Supplementary Note: Mutations in a nanobody modelled on a DUF1425 domain-containing protein from Duganella

The surface covered by the binder is a sheet edge rich in arginine and lysine. It is flanked by a greasy strip of methionine and proline, a short helix, and a loop of small residues. It belongs to a DUF1425 domain-containing protein from Duganella, and the sequence used may be one domain of that protein. The binder is a nanobody, numbered sequentially along the chain shown. No laboratory measurement stands behind this note: the structures are computed, and each effect is called from the interface score of a structure prediction model.

Target sequence: MMKKIAASLAVLCSMQGCASINVDQITPNGGLVTAARNGAAFEEIPQTQIHQRDTLVVITRLKWDPQAGSAGTHAVNWTWYEGDKVVAVRDKNMRLEASPYRMYWRMPASGFDPGHYRVVVSIDKKVIDTQDYDIIQ

Starting nanobody, the first current lead: QVQLQESGGGLVQPGGSLRLSCIASGRTSGIEDMGWFRQVPGKERTFVSGIDWGDGSPYYVNSVKGRFTISRDRAKNTVYLQMNSLKPEDTAVYYCAANEEGDPDFYWGQGTQVTVSS

Folding the sequences together gives this model.
């Protein structure tokens, strides 16, 4: 009986609970933009008009096979646009611990001038979510 | 719960540099992000730069990328903003900001004036 062990980083990740899920197997599970206000209970209800006095919240939800456990570490990018102009970028390597998965990002909405914005969320350079919203005074 | 105190502002010529510091005190164990905003008269505070407190990953408004560098020292509960190649349009009061996990609000410092003028 011959036992062969492939010595690579991929082999180490194929052991129980170490598998890395390919981004093509990760799908959107209901992303949204909303606002949070000081002194109010936060609710994840979509809002497309965000007052500068509030906190802008960008929520991304993902799913993959829940029996796979962790999806491993992935490069996540947020790119904010005003029209065609990139106004901000965030890159972060994130470990996606379990499906379904929820991640969020928060910013004082006054951090943006009033206007029309689009946030594009990518995982490993694949666009997974796009949300349009307005910042109003 | 969290108090923030900025320092390092001043008057500098175009092309010059300044380093801002912000010390966090009080109940700091729940900080998610820290960052910098700036404000000119007649406008709201606008985003400049942020940093993930846990892993140190930085992010910037596009107009300062490549000129400003955010960093943090977790042992000192301090965030820094190294501002290079300063331009007159960088003139503002700079505010340190922090948020906590589970809290929709941000904590703010008192502000430090940066003036870029010849």
């Amino acid at each position: 009986m011959m036992k062969k062990i492939a010595a690579s980083l991929a082999v180490l990740c194929s052991m129980q609970g170490c598998a890395s899920i390919n981004v093509d197997q990760i799908t959107p599970n209901g992303g949204l933009v909303t606002a949070a206000r000081n002194g109010a209970a936060f609710e994840e209800i979509p809002q497309t008009q965000i007052h500068q006095r509030d906190t802008l919240v960008v929520i991304t939800r993902l799913k993959w096979d829940p029996q796979a456990g962790s999806a491993g570490t992935h490069a996540v990018n947020w790119t904010w646009y005003e029209g065609d102009k990139v106004v901000a970028v965030r890159d972060k390597n994130m470990r996606l611990e379990a499906s379904p998965y929820r991640m969020y990002w928060r910013m004082p909405a006054s951090g943006f001038d009033p206007g029309h914005y689009r946030v594009v969320v990518s995982i490993d350079k694949k666009v997974i979510d796009t949300q349009d919203y307005d910042i109003i005074q | 719960q969290v108090q923030l105190q900025e320092s390092g502002g001043g008057l500098v010529q175009p092309g010059g540099s300044l380093r801002l510091s912000c010390i966090a005190s009080g109940r700091t164990s729940g900080i998610e992000d820290m960052g910098w905003f700036r404000q000119v008269p007649g406008k709201e505070r606008t985003f400049v730069s942020g940093i993930d407190w846990g892993d140190g990953s930085p992010y910037y408004v596009n107009s300062v990328k490549g000129r400003f560098t955010i960093s943090r020292d977790r042992a000192k509960n301090t965030v820094y903003l190294q501002m290079n190649s300063l331009k007159p349009e960088d003139t503002a009061v700079y505010y340190c900001a922090a948020n906590e996990e589970g809290d929709p609000d941000f904590y703010w410092g008192q502000g430090t004036q940066v003036t870029v003028s010849s």

In the modelled starting complex, acidic binder residues face the basic part of the target. Glu32 and Asp33 (CDR1) form salt bridges with target Arg106 and Arg90, and Asp52 (CDR2) pairs with target Arg90 and Lys92. Binder Phe106 (CDR3) packs on target Thr55, Arg106, Met107 and Pro108, while framework residues Phe37, Phe47 and Trp108 cover the greasy strip nearby.

The first mutant carries Y59D+P104E. Variant Y59D+P104E behaves in the computation as a severely compromised binder, and the starting design remains the current lead. In that lead, Tyr59 (CDR2) packs on target Arg90 and Trp105, and the backbone of Pro104 (CDR3) hydrogen-bonds to target Thr55. The mutant has no reliable modelled placement, so its new contacts cannot be read. Loss of the aromatic ring at position 59 may contribute, but the two mutations are not separated.

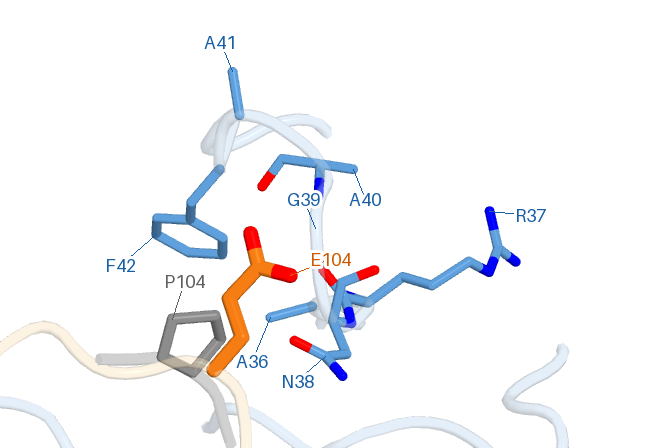
Close-up of P104E laid onto the earlier design's pose, with the old side chain in gray, the new one in orange and target residues including Asn38, Gly39 and Ala40 in blue. Dashes in these pictures mark polar contacts in a single prediction; the description keeps to bonds found in a majority of the models.

The next mutant is G56D+N99E. There is reason to expect, from the prediction, that G56D+N99E makes binding to the target much weaker; the current lead is unchanged. Gly56 (CDR2) has no steady contact with the target, and Asn99 (CDR3) only grazes target Arg106. The model does not settle on a pose for the mutant. The contacts leave the result unexplained, since an added acid near an arginine could have been expected to suit it.

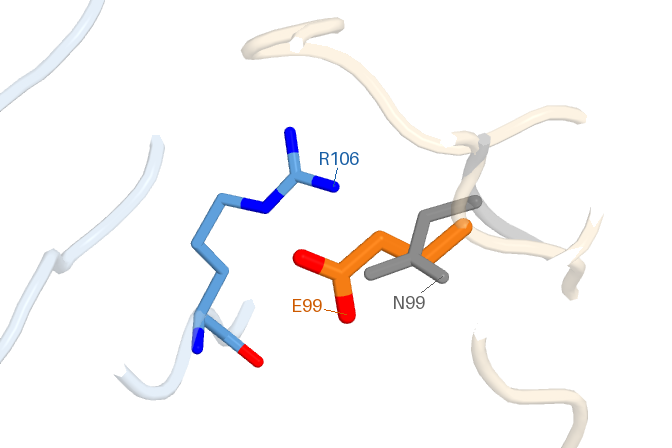
Close-up of N99E laid onto the earlier design's pose, with target Arg106.

Mutations G102Q+D105Y both fall in CDR3. Should G102Q+D105Y be adopted, the target is predicted to be held far more weakly, so the current lead stays. Gly102 lies close to target Tyr104 and Arg106, and Asp105 packs on target Asn38, the sequence neighbour of basic Arg37. No trustworthy pose emerges for the mutant. One inference is that tyrosine gives up a useful negative charge at position 105, though G102Q may share the blame.

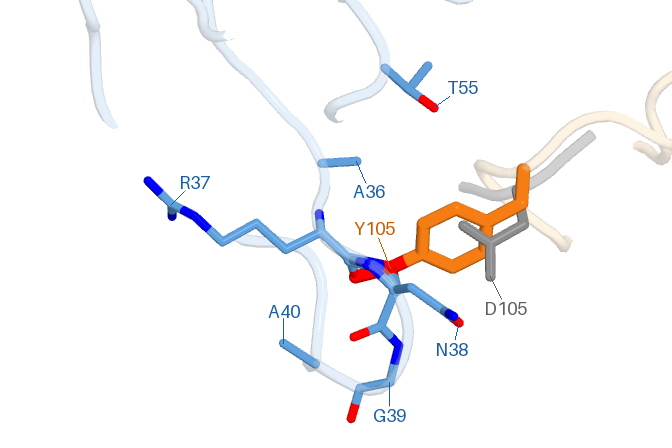
Close-up of D105Y, with target residues including Arg37, Asn38 and Gly39.

The following mutant joins D52N+D105S. Variant D52N+D105S behaves, by prediction, as a severely compromised binder, and the current lead is kept. Asp52 holds target Arg90 and Lys92 through salt bridges, whereas Asp105 packs on target Asn38. The mutant's placement is too uncertain to show replacement contacts. Asparagine is neutral and cannot form those salt bridges, a likely contribution to the loss, although D105S also removes an acid.

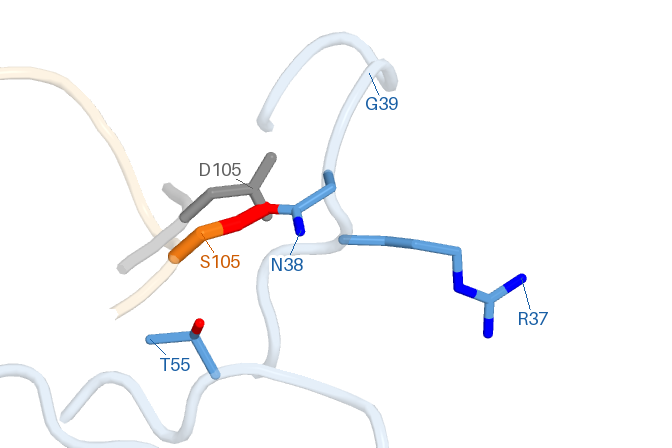
Close-up of D105S, with target residues Arg37, Asn38, Gly39 and Thr55.

Two CDR3 positions change in N99S+D103E. There is reason to expect, on computed grounds, that N99S+D103E makes binding to the target stronger, and this mutant becomes the current lead. Ser99 grazes target Arg106 much as Asn99 does, and the backbone of residue 103 keeps its hydrogen bond to Arg106. Pro104 newly packs on target Arg37 and Asn38. That packing may help, but the contacts do not show which mutation matters.

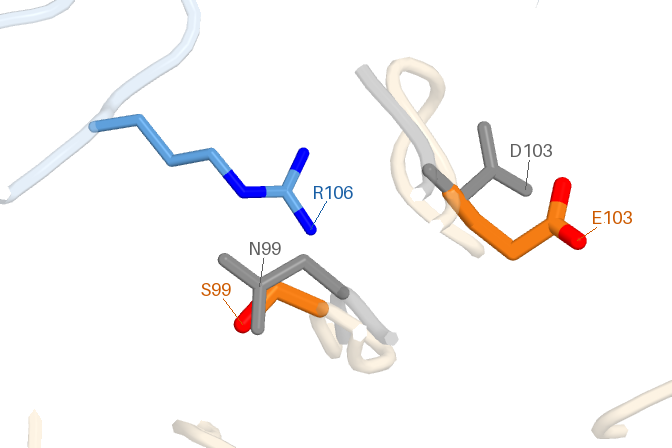
Close-up of D103E and N99S, with target Arg106.

Next, G54E+G56D alters two CDR2 glycines. Should G54E+G56D be adopted, the target is predicted to be held more tightly, and both mutations join the current lead. Neither glycine has a steady contact beforehand. Glu54 now forms a salt bridge with target Lys92, while Asp56 still touches nothing steadily. Tyr59 gains a hydrogen bond to target Arg90, and Pro104 loses its packing on target Arg37 and Asn38. The pairing of opposite charges at position 54 is a plausible source of the gain, though G56D is not tested apart from it.

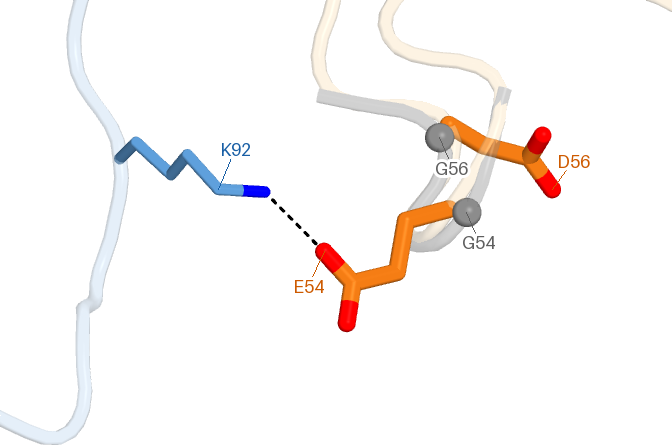
Close-up of G54E and G56D, with target Lys92.

The CDR3 mutant E100D+G102D+E103D restores the starting aspartate at position 103. Variant E100D+G102D+E103D behaves in the model as an improved binder and becomes the current lead. The backbones of residues 100 and 103 hydrogen-bond to target Arg106 before and after, and residue 102 makes no steady contact in either state. The listed contacts therefore do not explain the gain. The additional negative charge of Asp102 near a basic surface is one possible factor.

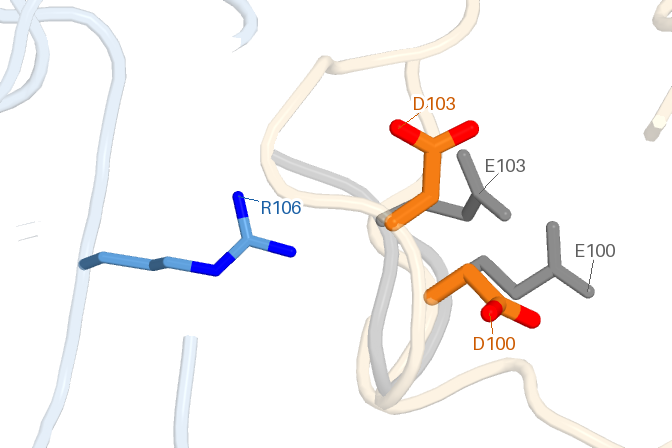
Close-up of E100D and E103D, with target Arg106.

Another mutant combines D33E+D52S+S99T. There is reason to expect, from the computed result, that D33E+D52S+S99T makes binding to the target much weaker; the current lead stands. Asp33 pairs with target Arg90, Asp52 pairs with target Arg90 and Lys92, and Ser99 lies lightly against target Arg106. The model finds no dependable arrangement for the mutant. As with D52N, serine at position 52 lacks the charge for a salt bridge, but the other two mutations may also contribute.

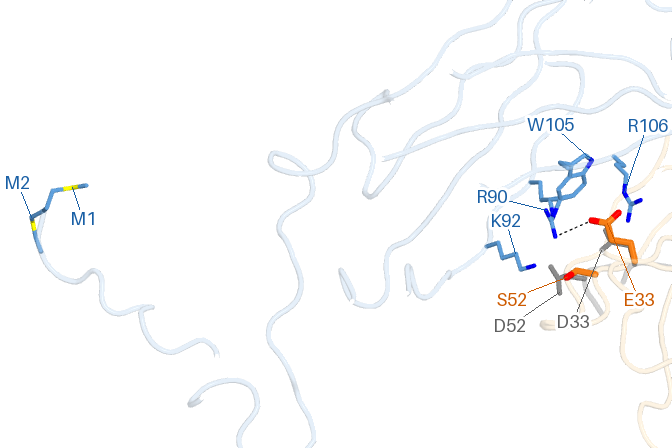
Close-up of D33E and D52S, with target residues including Arg90, Lys92 and Arg106.

In D33E+P104V, one acid is lengthened and a proline is replaced. Should D33E+P104V be adopted, the target is predicted to be held far more weakly, so neither mutation is carried forward. Glu33 keeps the salt bridge with target Arg90. Pro104 packs on target Gly39 and Ala40 and its backbone hydrogen-bonds to Arg106; Val104 instead packs on target Ala36 and Thr55. Asp55 loses its salt bridge with target Lys92, and Phe106 loses its packing on Thr55. Valine may simply be a poor match for the contacts that proline makes here.

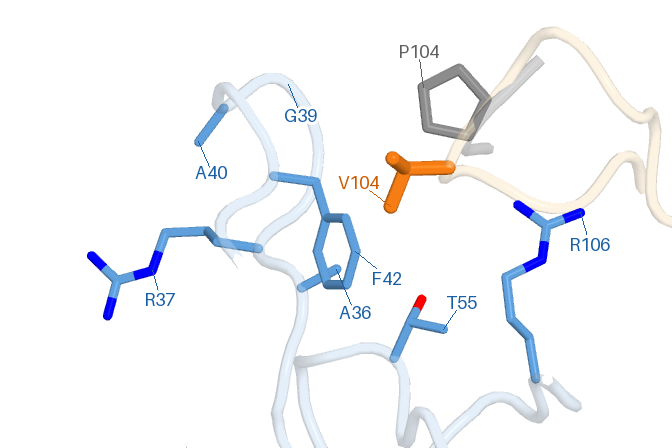
Close-up of P104V, with target residues including Gly39, Ala40, Thr55 and Arg106.

The mutant E54A+S99A places alanine in CDR2 and CDR3. Variant E54A+S99A behaves, as modelled, as a severely compromised binder, and the current lead is unchanged. Glu54 forms a salt bridge with target Lys92, which Ala54 cannot replace; residue 99 makes only slight contact with target Arg106 in both states. The lost charge pair is the clearest visible reason, but S99A is not excluded.

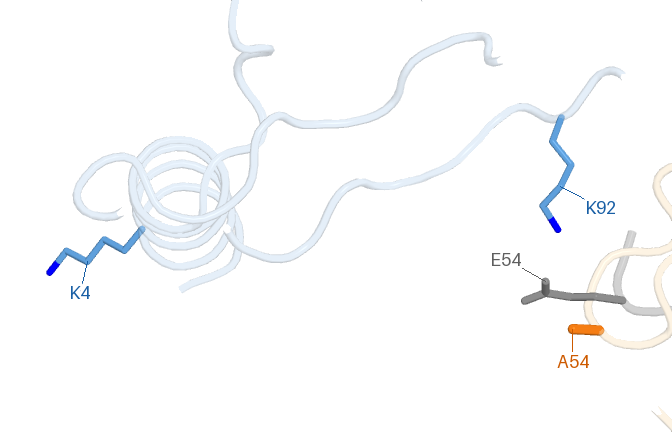
Close-up of E54A, with target residues Lys4 and Lys92.

Three CDR3 mutations meet in S99Y+D105K+F106Y. There is reason to expect, by prediction, that S99Y+D105K+F106Y makes binding to the target much weaker, and the current lead remains. Tyr99 gains a hydrogen bond to the backbone of target Gly39 and packs on Gly39 and Arg106. Lys105 has only faint contact with target Asn38 and Gly39. Tyr106 hydrogen-bonds to target Arg106, but the packing of Phe106 on Thr55, Arg106, Met107 and Pro108 is gone. Asp33 also switches from target Arg90 to Arg106. The lost greasy packing probably outweighs the new polar contacts, though the mutations are not separated.

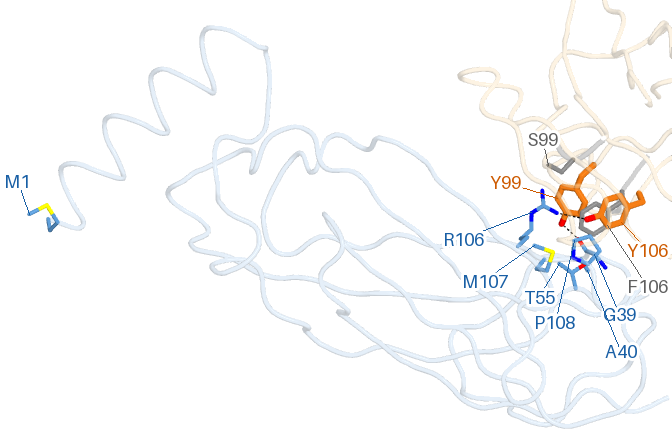
Close-up of F106Y and S99Y, with target residues including Gly39, Arg106, Met107 and Pro108.

Mutations S57L+D100E+F106V span CDR2 and CDR3. Should S57L+D100E+F106V be adopted, the target is predicted to be held far more weakly, and the current lead is retained. Ser57 lightly touches target Asp91 and Lys92, the backbone of Asp100 hydrogen-bonds to target Arg106, and Phe106 packs across Thr55, Arg106, Met107 and Pro108. The mutant's pose is too doubtful to interpret. Valine offers less surface than phenylalanine and no aromatic ring, a possible cause among the three changes.

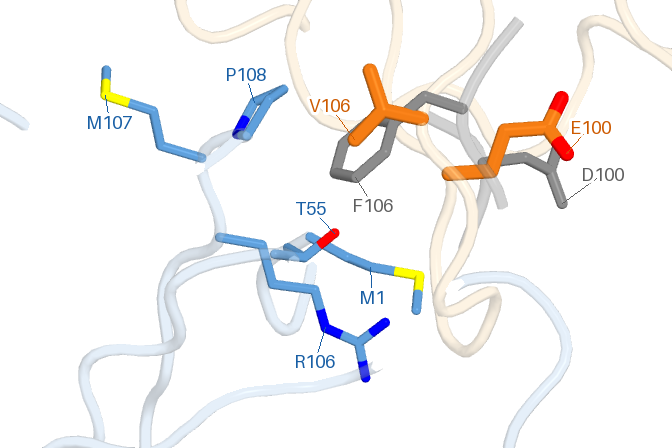
Close-up of F106V and D100E, with target residues including Thr55, Arg106, Met107 and Pro108.

The mutant D33E+D103S changes one acid in CDR1 and one in CDR3. Variant D33E+D103S behaves in the prediction as a compromised binder, and the current lead stays in place. Glu33 keeps the salt bridge with target Arg90, and the backbone of Ser103 keeps the hydrogen bond to target Arg106. Tyr59 even gains a hydrogen bond to target Trp105 and packing on Met107. The contacts do not account for the loss, although serine removes a negative charge close to Arg106.

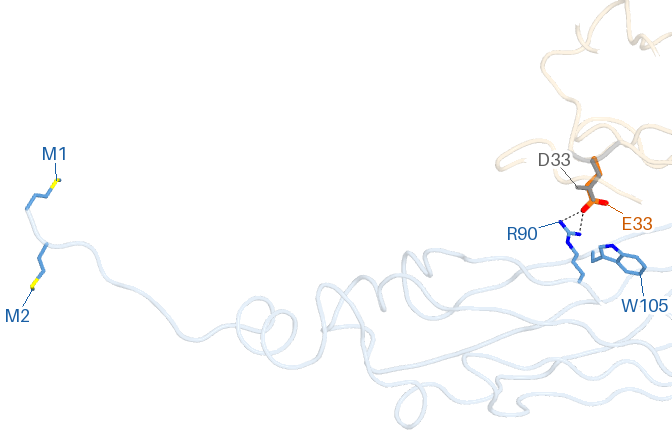
Close-up of D33E, with target residues Met1, Met2, Arg90 and Trp105.

In E54G+D103E+P104V, position 54 returns to its starting glycine. There is reason to expect, from the modelled interface, that E54G+D103E+P104V makes binding to the target much weaker; the current lead does not change. Gly54 loses the salt bridge with target Lys92, while the backbone of Glu103 still hydrogen-bonds to target Arg106. Val104 keeps its backbone hydrogen bond to Arg106 but packs on target Ala36 and Arg37 instead of Gly39 and Ala40. Asp105 gains a hydrogen bond to target Asn38, and Phe106 leaves Thr55. The missing charge pair at position 54 may contribute, alongside the altered packing.

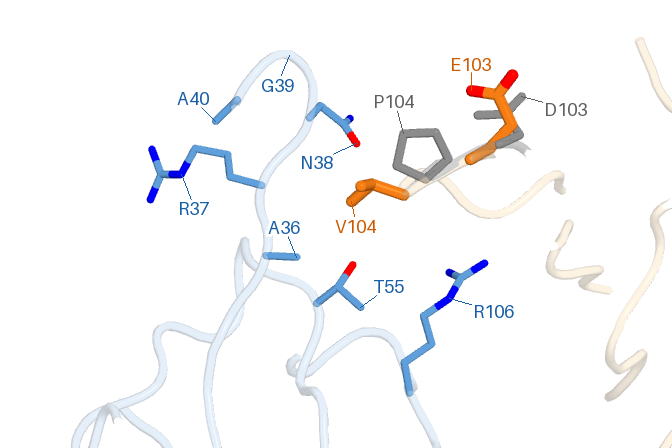
Close-up of P104V and D103E, with target residues including Arg37, Gly39, Ala40 and Arg106.

The mutant S99I+D103N puts two uncharged side chains in CDR3. Should S99I+D103N be adopted, the target is predicted to be held far more weakly, and the current lead is kept. Ile99 packs on target Arg106, where Ser99 makes only slight contact. Asn103 has no steady contact, so the backbone hydrogen bond from position 103 to Arg106 disappears. Pro104 also loses its own backbone hydrogen bond to Arg106 and its packing on target Ala40. Greasy packing on a charged arginine seems a poor exchange for these polar contacts.

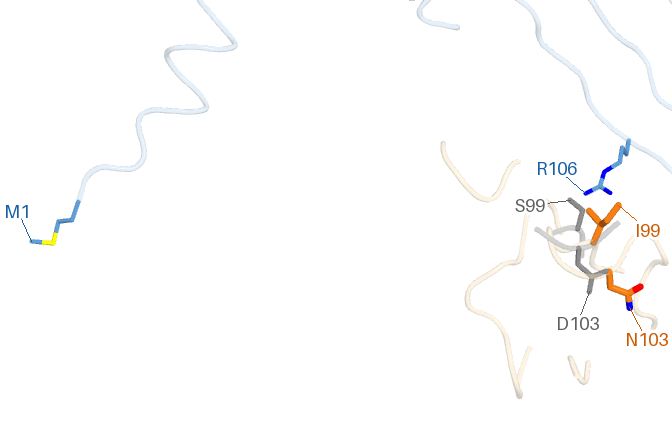
Close-up of S99I and D103N, with target residues Met1 and Arg106.

The overall best design is therefore the lead established by E100D+G102D+E103D. Relative to the start it carries G54E+G56D+N99S+E100D+G102D, and its binding is predicted to be far stronger. Its modelled interface is confident and includes salt bridges from both Glu54 and Asp55 to target Lys92.

Final nanobody: QVQLQESGGGLVQPGGSLRLSCIASGRTSGIEDMGWFRQVPGKERTFVSGIDWEDDSPYYVNSVKGRFTISRDRAKNTVYLQMNSLKPEDTAVYYCAASDEDDPDFYWGQGTQVTVSS

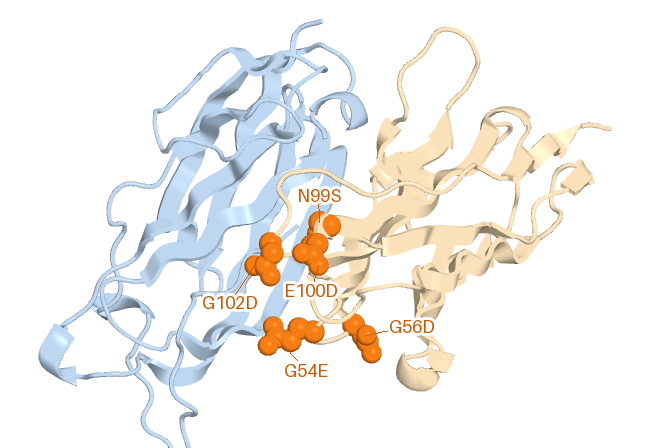
The whole final complex, with the target in pale blue, the binder in pale orange and the side chains that differ from the start as orange spheres.

For this target, the predictions favor acidic side chains facing the basic strands. Binder Asp52 serves target Arg90 and Lys92, and Glu54 serves Lys92; neutral replacements at either position appear only in weaker mutants. Asp33 pairs with Arg90, and glutamate preserves that contact, but its own effect is unresolved. At position 103, an acid is favored near target Arg106: both aspartate and glutamate occur in successive leads, while serine and asparagine occur only in losing combinations.

The greasy strip favors phenylalanine at binder position 106, where neither tyrosine nor valine succeeds in the combinations tried. Phe37, Phe47 and Trp108 support the same region but are never varied. Tyr59 offers an aromatic ring beside target Arg90, and Pro104 suits the small loop residues Gly39 and Ala40 better than the glutamate or valine tried. Asp105 is best retained, and a small serine at position 99 is a reasonable choice.

What to avoid, on this evidence, is neutralizing the acids that face arginine and lysine, placing a positive charge at position 105, or trimming the aromatic surface at position 106. Since every mutant combines mutations, these are predicted preferences, not isolated effects.